The target is a helix-turn-helix DNA binding domain protein: MTDTPTKEPADYTDGLGELMRAKRLYIGLSQRGMAKHLSDMDRRSYQRIENGQDAMPPGLMTTVDTLVDKFDSEVDSVISAAEREHEAHGGRYLEVTVPRDPRQEWERCVVARAAVEGGLIRPVLSGED

The starting design is a 63-residue minibinder: SIDDDDYLHVELVAKTVFAFILRLFFKAIKRAEELYDQGKKEEARKLWKEALEDLQEAMKKFD

The predicted pose of the binder on its target:
């Protein structure tokens, strides 16, 4: 097994809250949304860790990194689907629905990221009316 | 509306540029972790502090 959480904390643990904040902002989640994605962590507890008021629990950053990897993987999947659609149907762009509900932060950010990075996606707003 | 679409596009591009910048800092942090695991702790500390300072400055400017 190559898991390397140290037997003792690394002595450069200053700034871990800010690093977690940067990773949350990279995905595009609110603190509430991030806490939910961290196994429904209590939002106040998440906020204290992010702000540097509480120490980061062992293993939390690894979980955050897993979320970042999952996010990147989902973005890549949307881009790949668009590439397949483009090739299969004579250059047609893939239309992908962007949820109008701002509480669906993860889905909105995946589509938005894929549209800008991939270039073969035409995002359309949800027609919930 | 055309204006709403333009505004959405600008916001998405800005967030994606910021995400690319953050990715660079995440790679530096990962490298510091690797150096620490290799026993090069002083090198790791130096890289960590440099990367974290750069990240903090980038986050201020993105505001």
């Amino acid at each position: 097994m190559t898991d390397t959480p140290t037997k003792e904390p690394a002595d450069y643990t200053d700034g871990l809250g800010e690093l977690m904040r940067a990773k949350r902002l990279y995905i595009g989640l609110s603190q509430r949304g991030m806490a939910k994605h961290l196994s429904d962590m209590d939002r106040r507890s998440y906020q204290r860790i992010e702000n540097g008021q509480d120490a980061m629990p062992p293993g939390l950053m690894t979980t955050v990194d897993t979320l970042v990897d999952k996010f990147d993987s989902e973005v890549d999947s949307v881009i790949s689907a668009a590439e397949r659609e483009h090739e299969a149907h004579g250059g047609r762009y893939l239309e992908v629905t962007v949820p109008r509900d701002p509480r669906q932060e993860w889905e909105r950010c995946v589509v938005a990221r894929a549209a800008v990075e991939g270039g073969l996606i035409r995002p359309v707003l949800s027609g919930e009316d | 509306s055309i204006d709403d679409d333009d505004y959405l596009h600008v916001e998405l591009v800005a967030k994606t540029v910021f995400a690319f910048i953050l990715r660079l800092f995440f790679k530096a942090i990962k490298r510091a972790e690797e150096l620490y695991d290799q026993g090069k702790k002083e090198e790791a500390r130096k890289l960590w502090k440099e990367a974290l300072e750069d990240l903090q400055e980038a986050m201020k400017k993105f505001d």

Two binder helices lie across the target's helical stretch from L16 to Y26, reaching a loop around Y12 on one side and a helix carrying A112 to E117 on the other. All structures and binding effects here come from computation, and none has been measured in a lab. Each design is compared with the template, the best one up to that point.

## Design 1: position 48

Should we expect W to F at position 48 to boost binding? This tryptophan, in the binder's second helix, packs against the target's Y12, L16 and L19 and hydrogen bonds to the backbone of Y12 and D14.

No, expect little change. F48 keeps only the L16 contact, which suggests that an aromatic ring can serve here without the hydrogen bonds. The template stays.

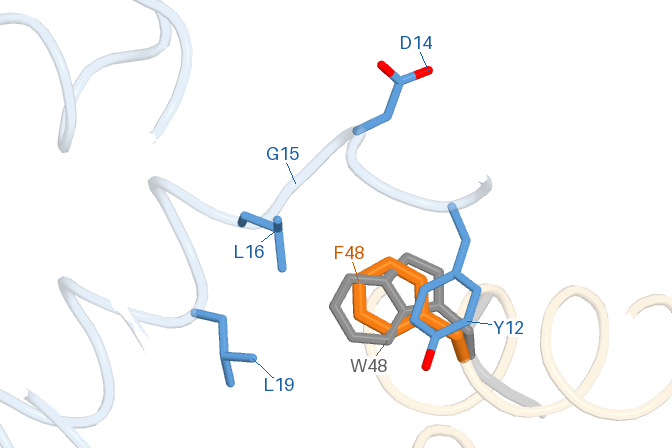
W to F at position 48 near the target's Y12, D14, L16 and L19, with the old side chain gray, the new one orange and target residues blue. The close-ups each come from a single predicted structure, whose polar contacts are dashed; the text counts only contacts that most of the models share.

## Design 2: position 36

What does Y to K at position 36 do to binding? The tyrosine, late in the first helix, rests on the target's Y12.

Nothing notable is predicted, and we keep the tyrosine. K36 also lies against Y12, its long carbon chain probably standing in for the ring, though the binder's W48 loses some contact.

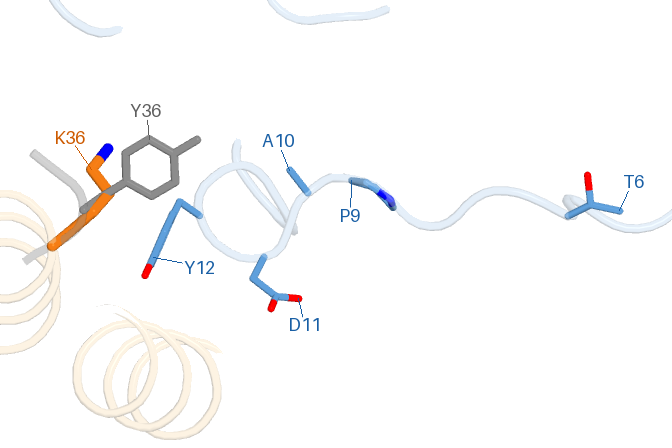
Y to K at position 36, with the target's P9, D11 and Y12.

## Design 3: position 26

Tighter or looser after F to Y at position 26? This first-helix phenylalanine nestles among the target's L19, A22, K23 and Y26.

Looser, by prediction, and the variant has no reliable bound structure. The added hydroxyl may be hard to bury in such greasy surroundings.

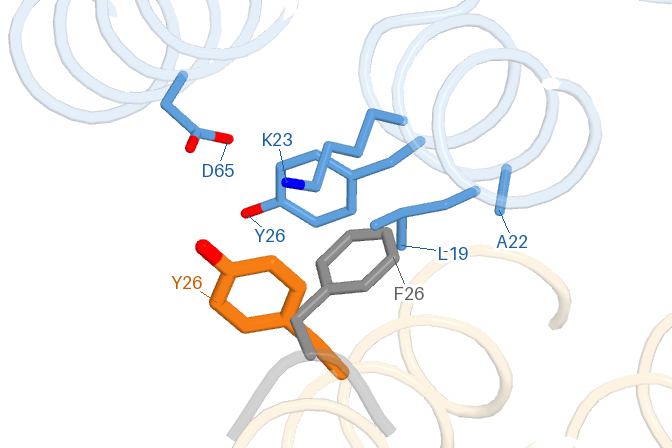
F to Y at position 26, with the target's L19, A22, K23 and Y26.

## Design 4: position 23

Is R to K at position 23 a stronger binder, a weaker one or no change? The first-helix arginine packs against and hydrogen bonds to the target's Y26. It forms a salt bridge with E117 but also sits near the positive R113.

A stronger binder, as modelled, and our new template. K23 stays against Y26, gives up the hydrogen bond and pairs with the target's D72 instead of E117. Keeping a salt bridge while escaping R113's repulsion plausibly explains the gain.

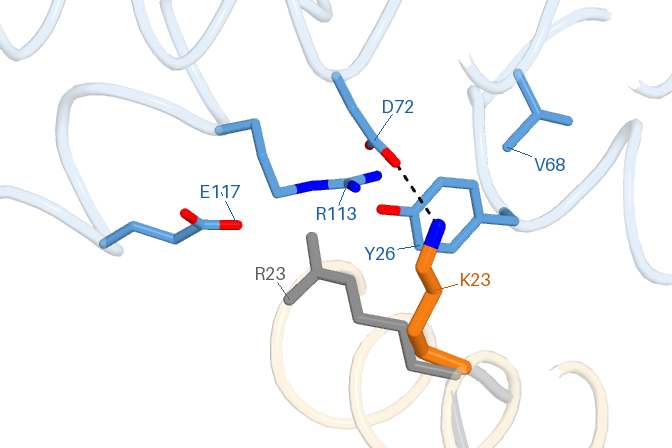
R to K at position 23, with the target's Y26, D72, R113 and E117.

## Design 5: positions 48 and 56

Does affinity rise or fall with W to Y at position 48 plus Q to P at position 56? W48 covers the target's Y12, T13, L16 and L19 and hydrogen bonds to the D14 backbone, while Q56 leans on E18.

Predicted affinity falls. Y48 retains only Y12, and P56 hardly reaches E18. Proline also tends to disrupt helices, but either edit could be responsible, and neither is kept.

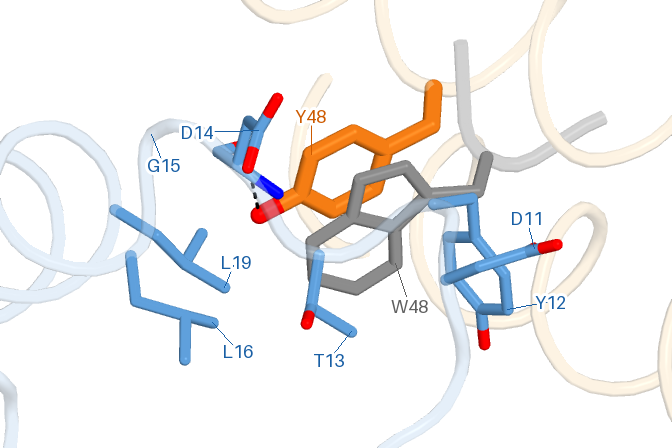
W to Y at position 48, with the target's D11 to L16 and L19.

## Design 6: position 41

Should we expect a boost from K to Y at position 41? This lysine, near the start of the second helix, has no lasting contact with the target.

No, expect a decline. Y41 reaches the target's E8, and the binder's Y36 hydrogen bonds to that residue's backbone, but the binder's F20 loses E117 and W48 loses T13. In this template, the gains at the edge may not cover those losses.

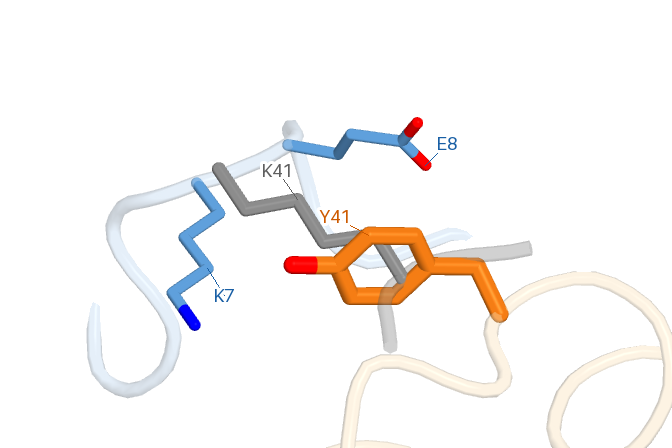
K to Y at position 41, with the target's K7 and E8.

## Design 7: position 26

What does F to Y at position 26 do now that the template carries K23? The phenylalanine still sits among the target's L19, A22, K23 and Y26.

It sharply weakens predicted binding, again leaving no dependable pose. Seen in both templates, the decline suggests that this pocket is a poor home for a hydroxyl.

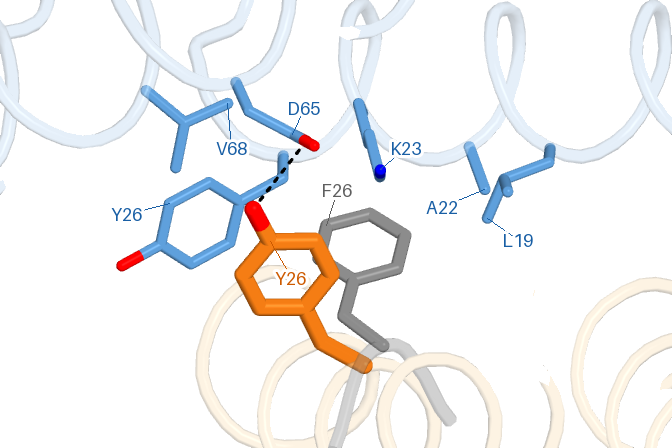
F to Y at position 26, with the target's L19, A22, K23, Y26, D65 and V68.

## Design 8: position 48

Tighter or looser with W to D at position 48? The tryptophan spans the target's Y12, T13, L16 and L19, with a hydrogen bond to the D14 backbone.

Much looser, the prediction says, with no clear placement on the target. Aspartate probably leaves the leucines uncovered while bringing negative charge near the target's D11 and D14.

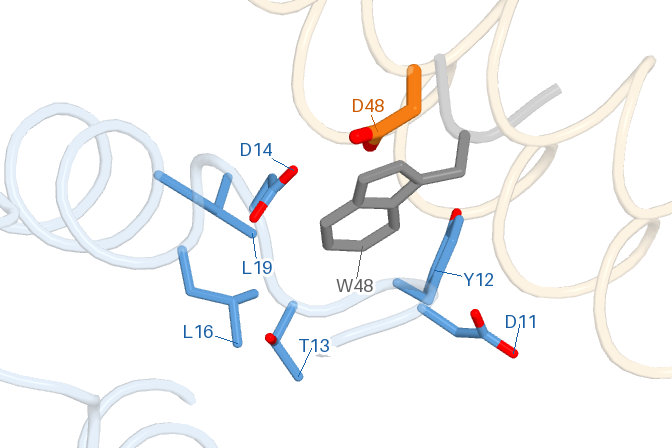
W to D at position 48, with the target's D11 to D14, L16 and L19.

## Design 9: positions 12 and 56

Where does L to N at position 12 with Q to K at position 56 belong: stronger, weaker or unchanged? The binder's L12, in the first helix, touches the target's A112, and Q56 touches E18.

Stronger by prediction, so both edits enter the template. Each new residue keeps its partner, while the binder's Y36 moves from the target's Y12 to P9. Lysine may complement the negative E18, although no salt bridge appears, and we cannot credit either edit alone.

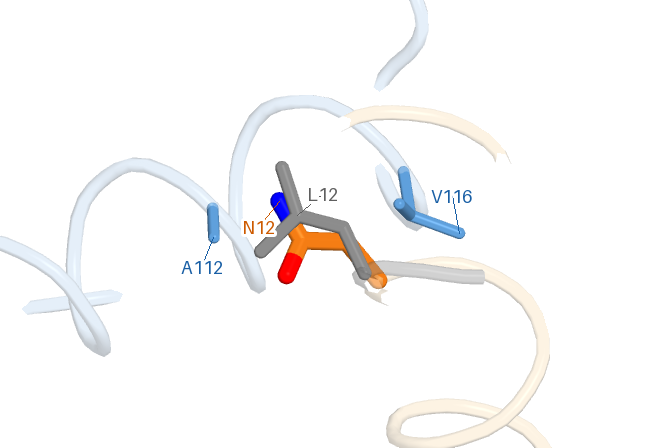
L to N at position 12, with the target's A112 and V116.

## Design 10: position 55

Does L to Y at position 55 gain or lose affinity? This second-helix leucine fits against the target's L19 and A22.

It loses a great deal of predicted affinity. Y55 meets E18 and A22, and the binder shifts: its F25 picks up L19 and A22, while V13 and F20 lose V116 and E117. The ring is probably too bulky for this slot.

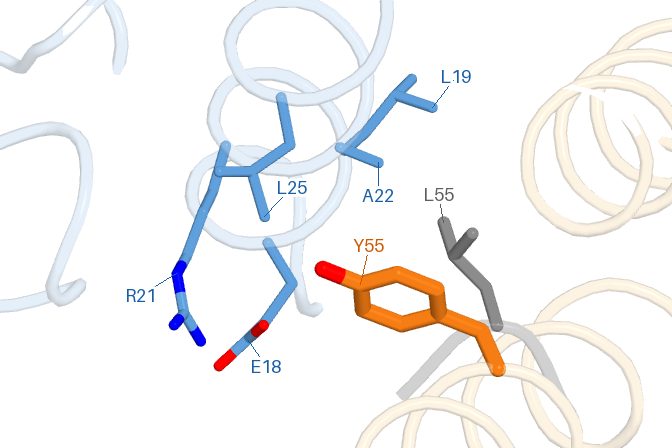
L to Y at position 55, with the target's E18, L19, R21, A22 and L25.

## Design 11: position 48

Is a boost likely from W to V at position 48? In this template, the tryptophan lies over the target's Y12, G15 and L16.

No, expect a steep decline, with no trustworthy pose. Valine is hydrophobic but short. Since phenylalanine was tolerated earlier, the position seems to need a large ring's reach.

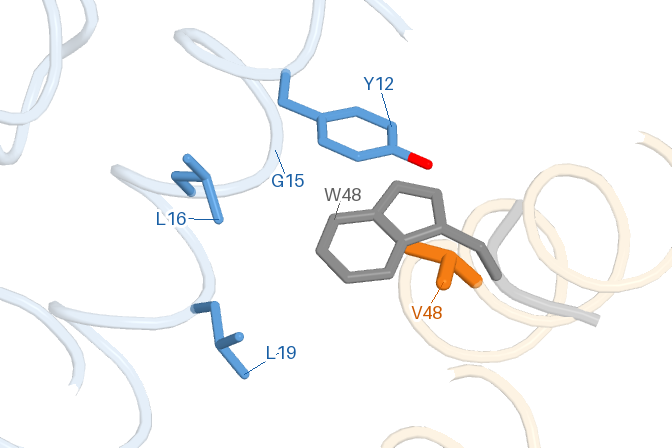
W to V at position 48, laid onto the template's pose, with the target's Y12, G15, L16 and L19.

## Design 12: position 33

What does E to M at position 33 do to binding? This first-helix glutamate only grazes the target's K7.

Predicted binding holds steady, and the template is unchanged. M33 finds no regular partner, so the position likely contributes little with either side chain.

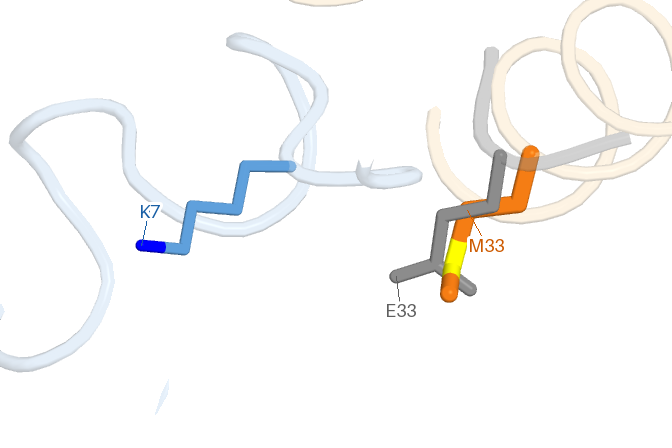
E to M at position 33, with the target's K7.

## Design 13: position 19

Tighter or looser after A to D at position 19? The binder's alanine, in the first helix, sits against the target's Y26.

Far looser in the model, which cannot settle on a pose. Aspartate probably forces extra bulk and a charge into a snug spot against the ring.

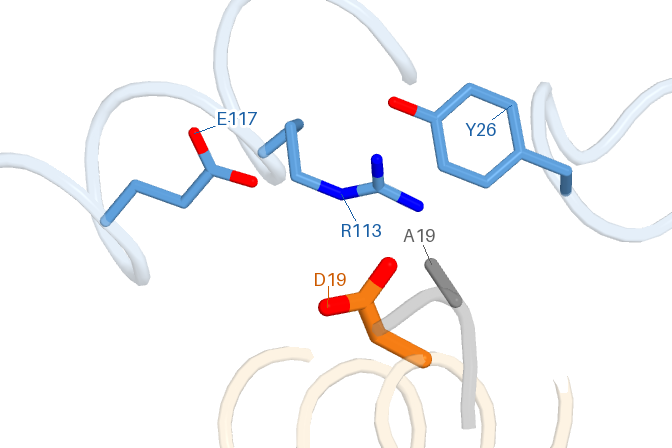
A to D at position 19, with the target's Y26, R113 and E117.

## Design 14: position 52

Stronger, weaker or no change for L to I at position 52? This second-helix leucine rests on the target's G15.

Stronger, as computed, and it becomes the template. I52 also rests on G15, and the binder's Y36 returns from P9 to the target's Y12. Isoleucine's branching may fit the flat glycine surface better, but the contacts offer no clear explanation.

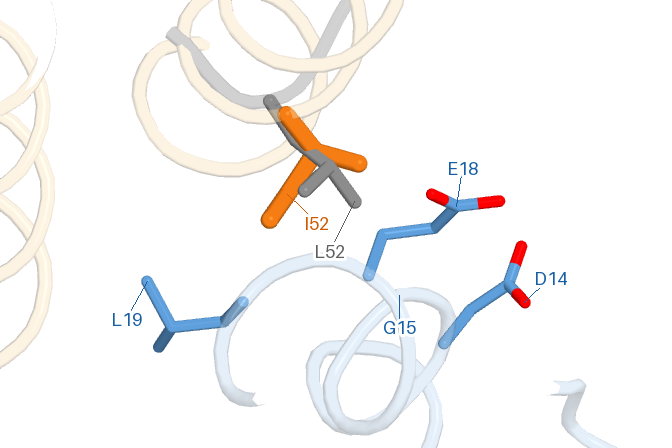
L to I at position 52, with the target's D14, G15, E18 and L19.

## Design 15: position 63

Is affinity gained or lost with D to K at position 63? The binder's terminal aspartate just brushes the target's R21.

It is predicted to be lost, so the aspartate stays. K63 makes no persistent contact. Reversing the charge may turn a loose attraction to R21 into repulsion.

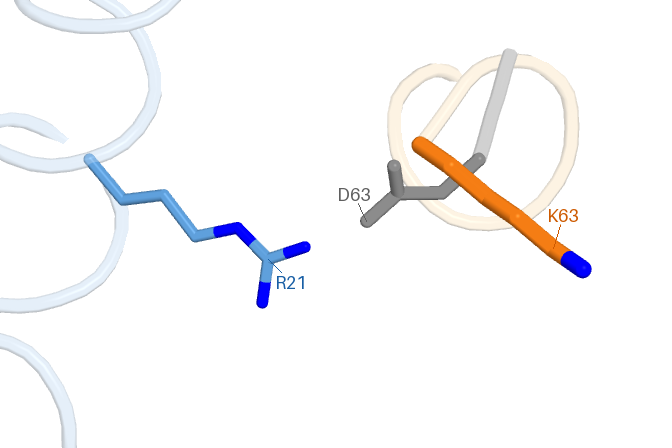
D to K at position 63, with the target's R21.

## Design 16: position 45

Should we expect R to K at position 45 to help? This second-helix arginine packs against the target's D11 and forms a salt bridge with it.

No, expect about the same binding, and the arginine remains. K45 preserves both interactions, so either positive side chain appears to satisfy D11.

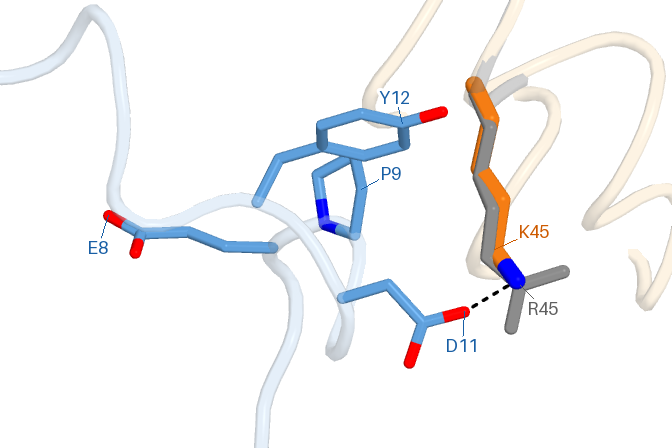
R to K at position 45, with the target's E8, P9, D11 and Y12.

## Design 17: position 41

What does K to Y at position 41 do in the current template? The lysine still has no regular partner on the target.

Predicted binding barely moves, and the edit is left out. This time Y41 makes no stable contact either. Its effect seems to depend on the template, and it helps in neither.

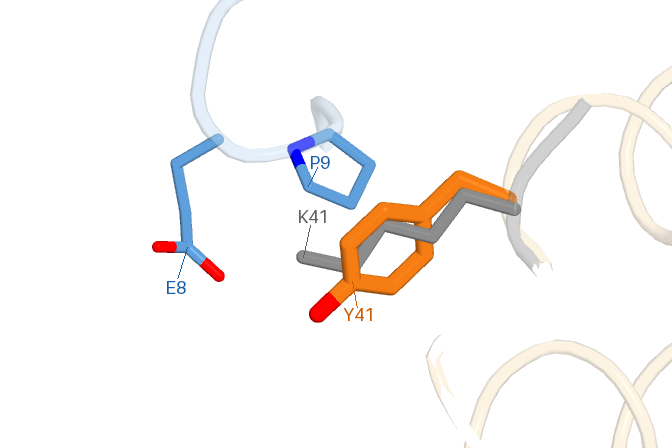
K to Y at position 41, with the target's E8 and P9.

## What this target wants

The best design overall is design 14: SIDDDDYLHVENVAKTVFAFILKLFFKAIKRAEELYDQGKKEEARKLWKEAIEDLKEAMKKFD

It carries L to N at position 12, R to K at position 23, L to I at position 52 and Q to K at position 56. Its predicted binding is far better than the starting design's, and its interface is modelled with confidence.

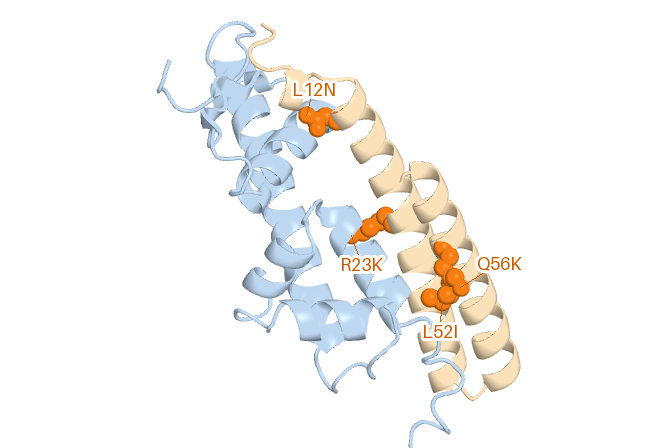
The final complex, with the target pale blue, the binder pale orange and side chains that differ from the start as orange spheres.

The predictions favor a closely fitted hydrophobic core over the target's L16 to Y26. On the binder, that means phenylalanine at 26, a small alanine at 19, leucine at 55, isoleucine at 52 and a large aromatic at 48, either tryptophan or phenylalanine. The binder's F18, L22, I29 and M59 complete this core, and V13, T16 and F20 meet the target's R113 to E117, though none of these was varied.

Around the core, they favor complementary charge: lysine at 23 for the target's D72, arginine or lysine at 45 for D11, and aspartate over lysine at 63 near R21. Asparagine at 12 and lysine at 56 are supported only as a pair, while positions 33 and 36 tolerate the edits tried.

They argue against aspartate at 19 or 48, valine at 48, tyrosine at 26 or 55, and the combination of tyrosine at 48 with proline at 56.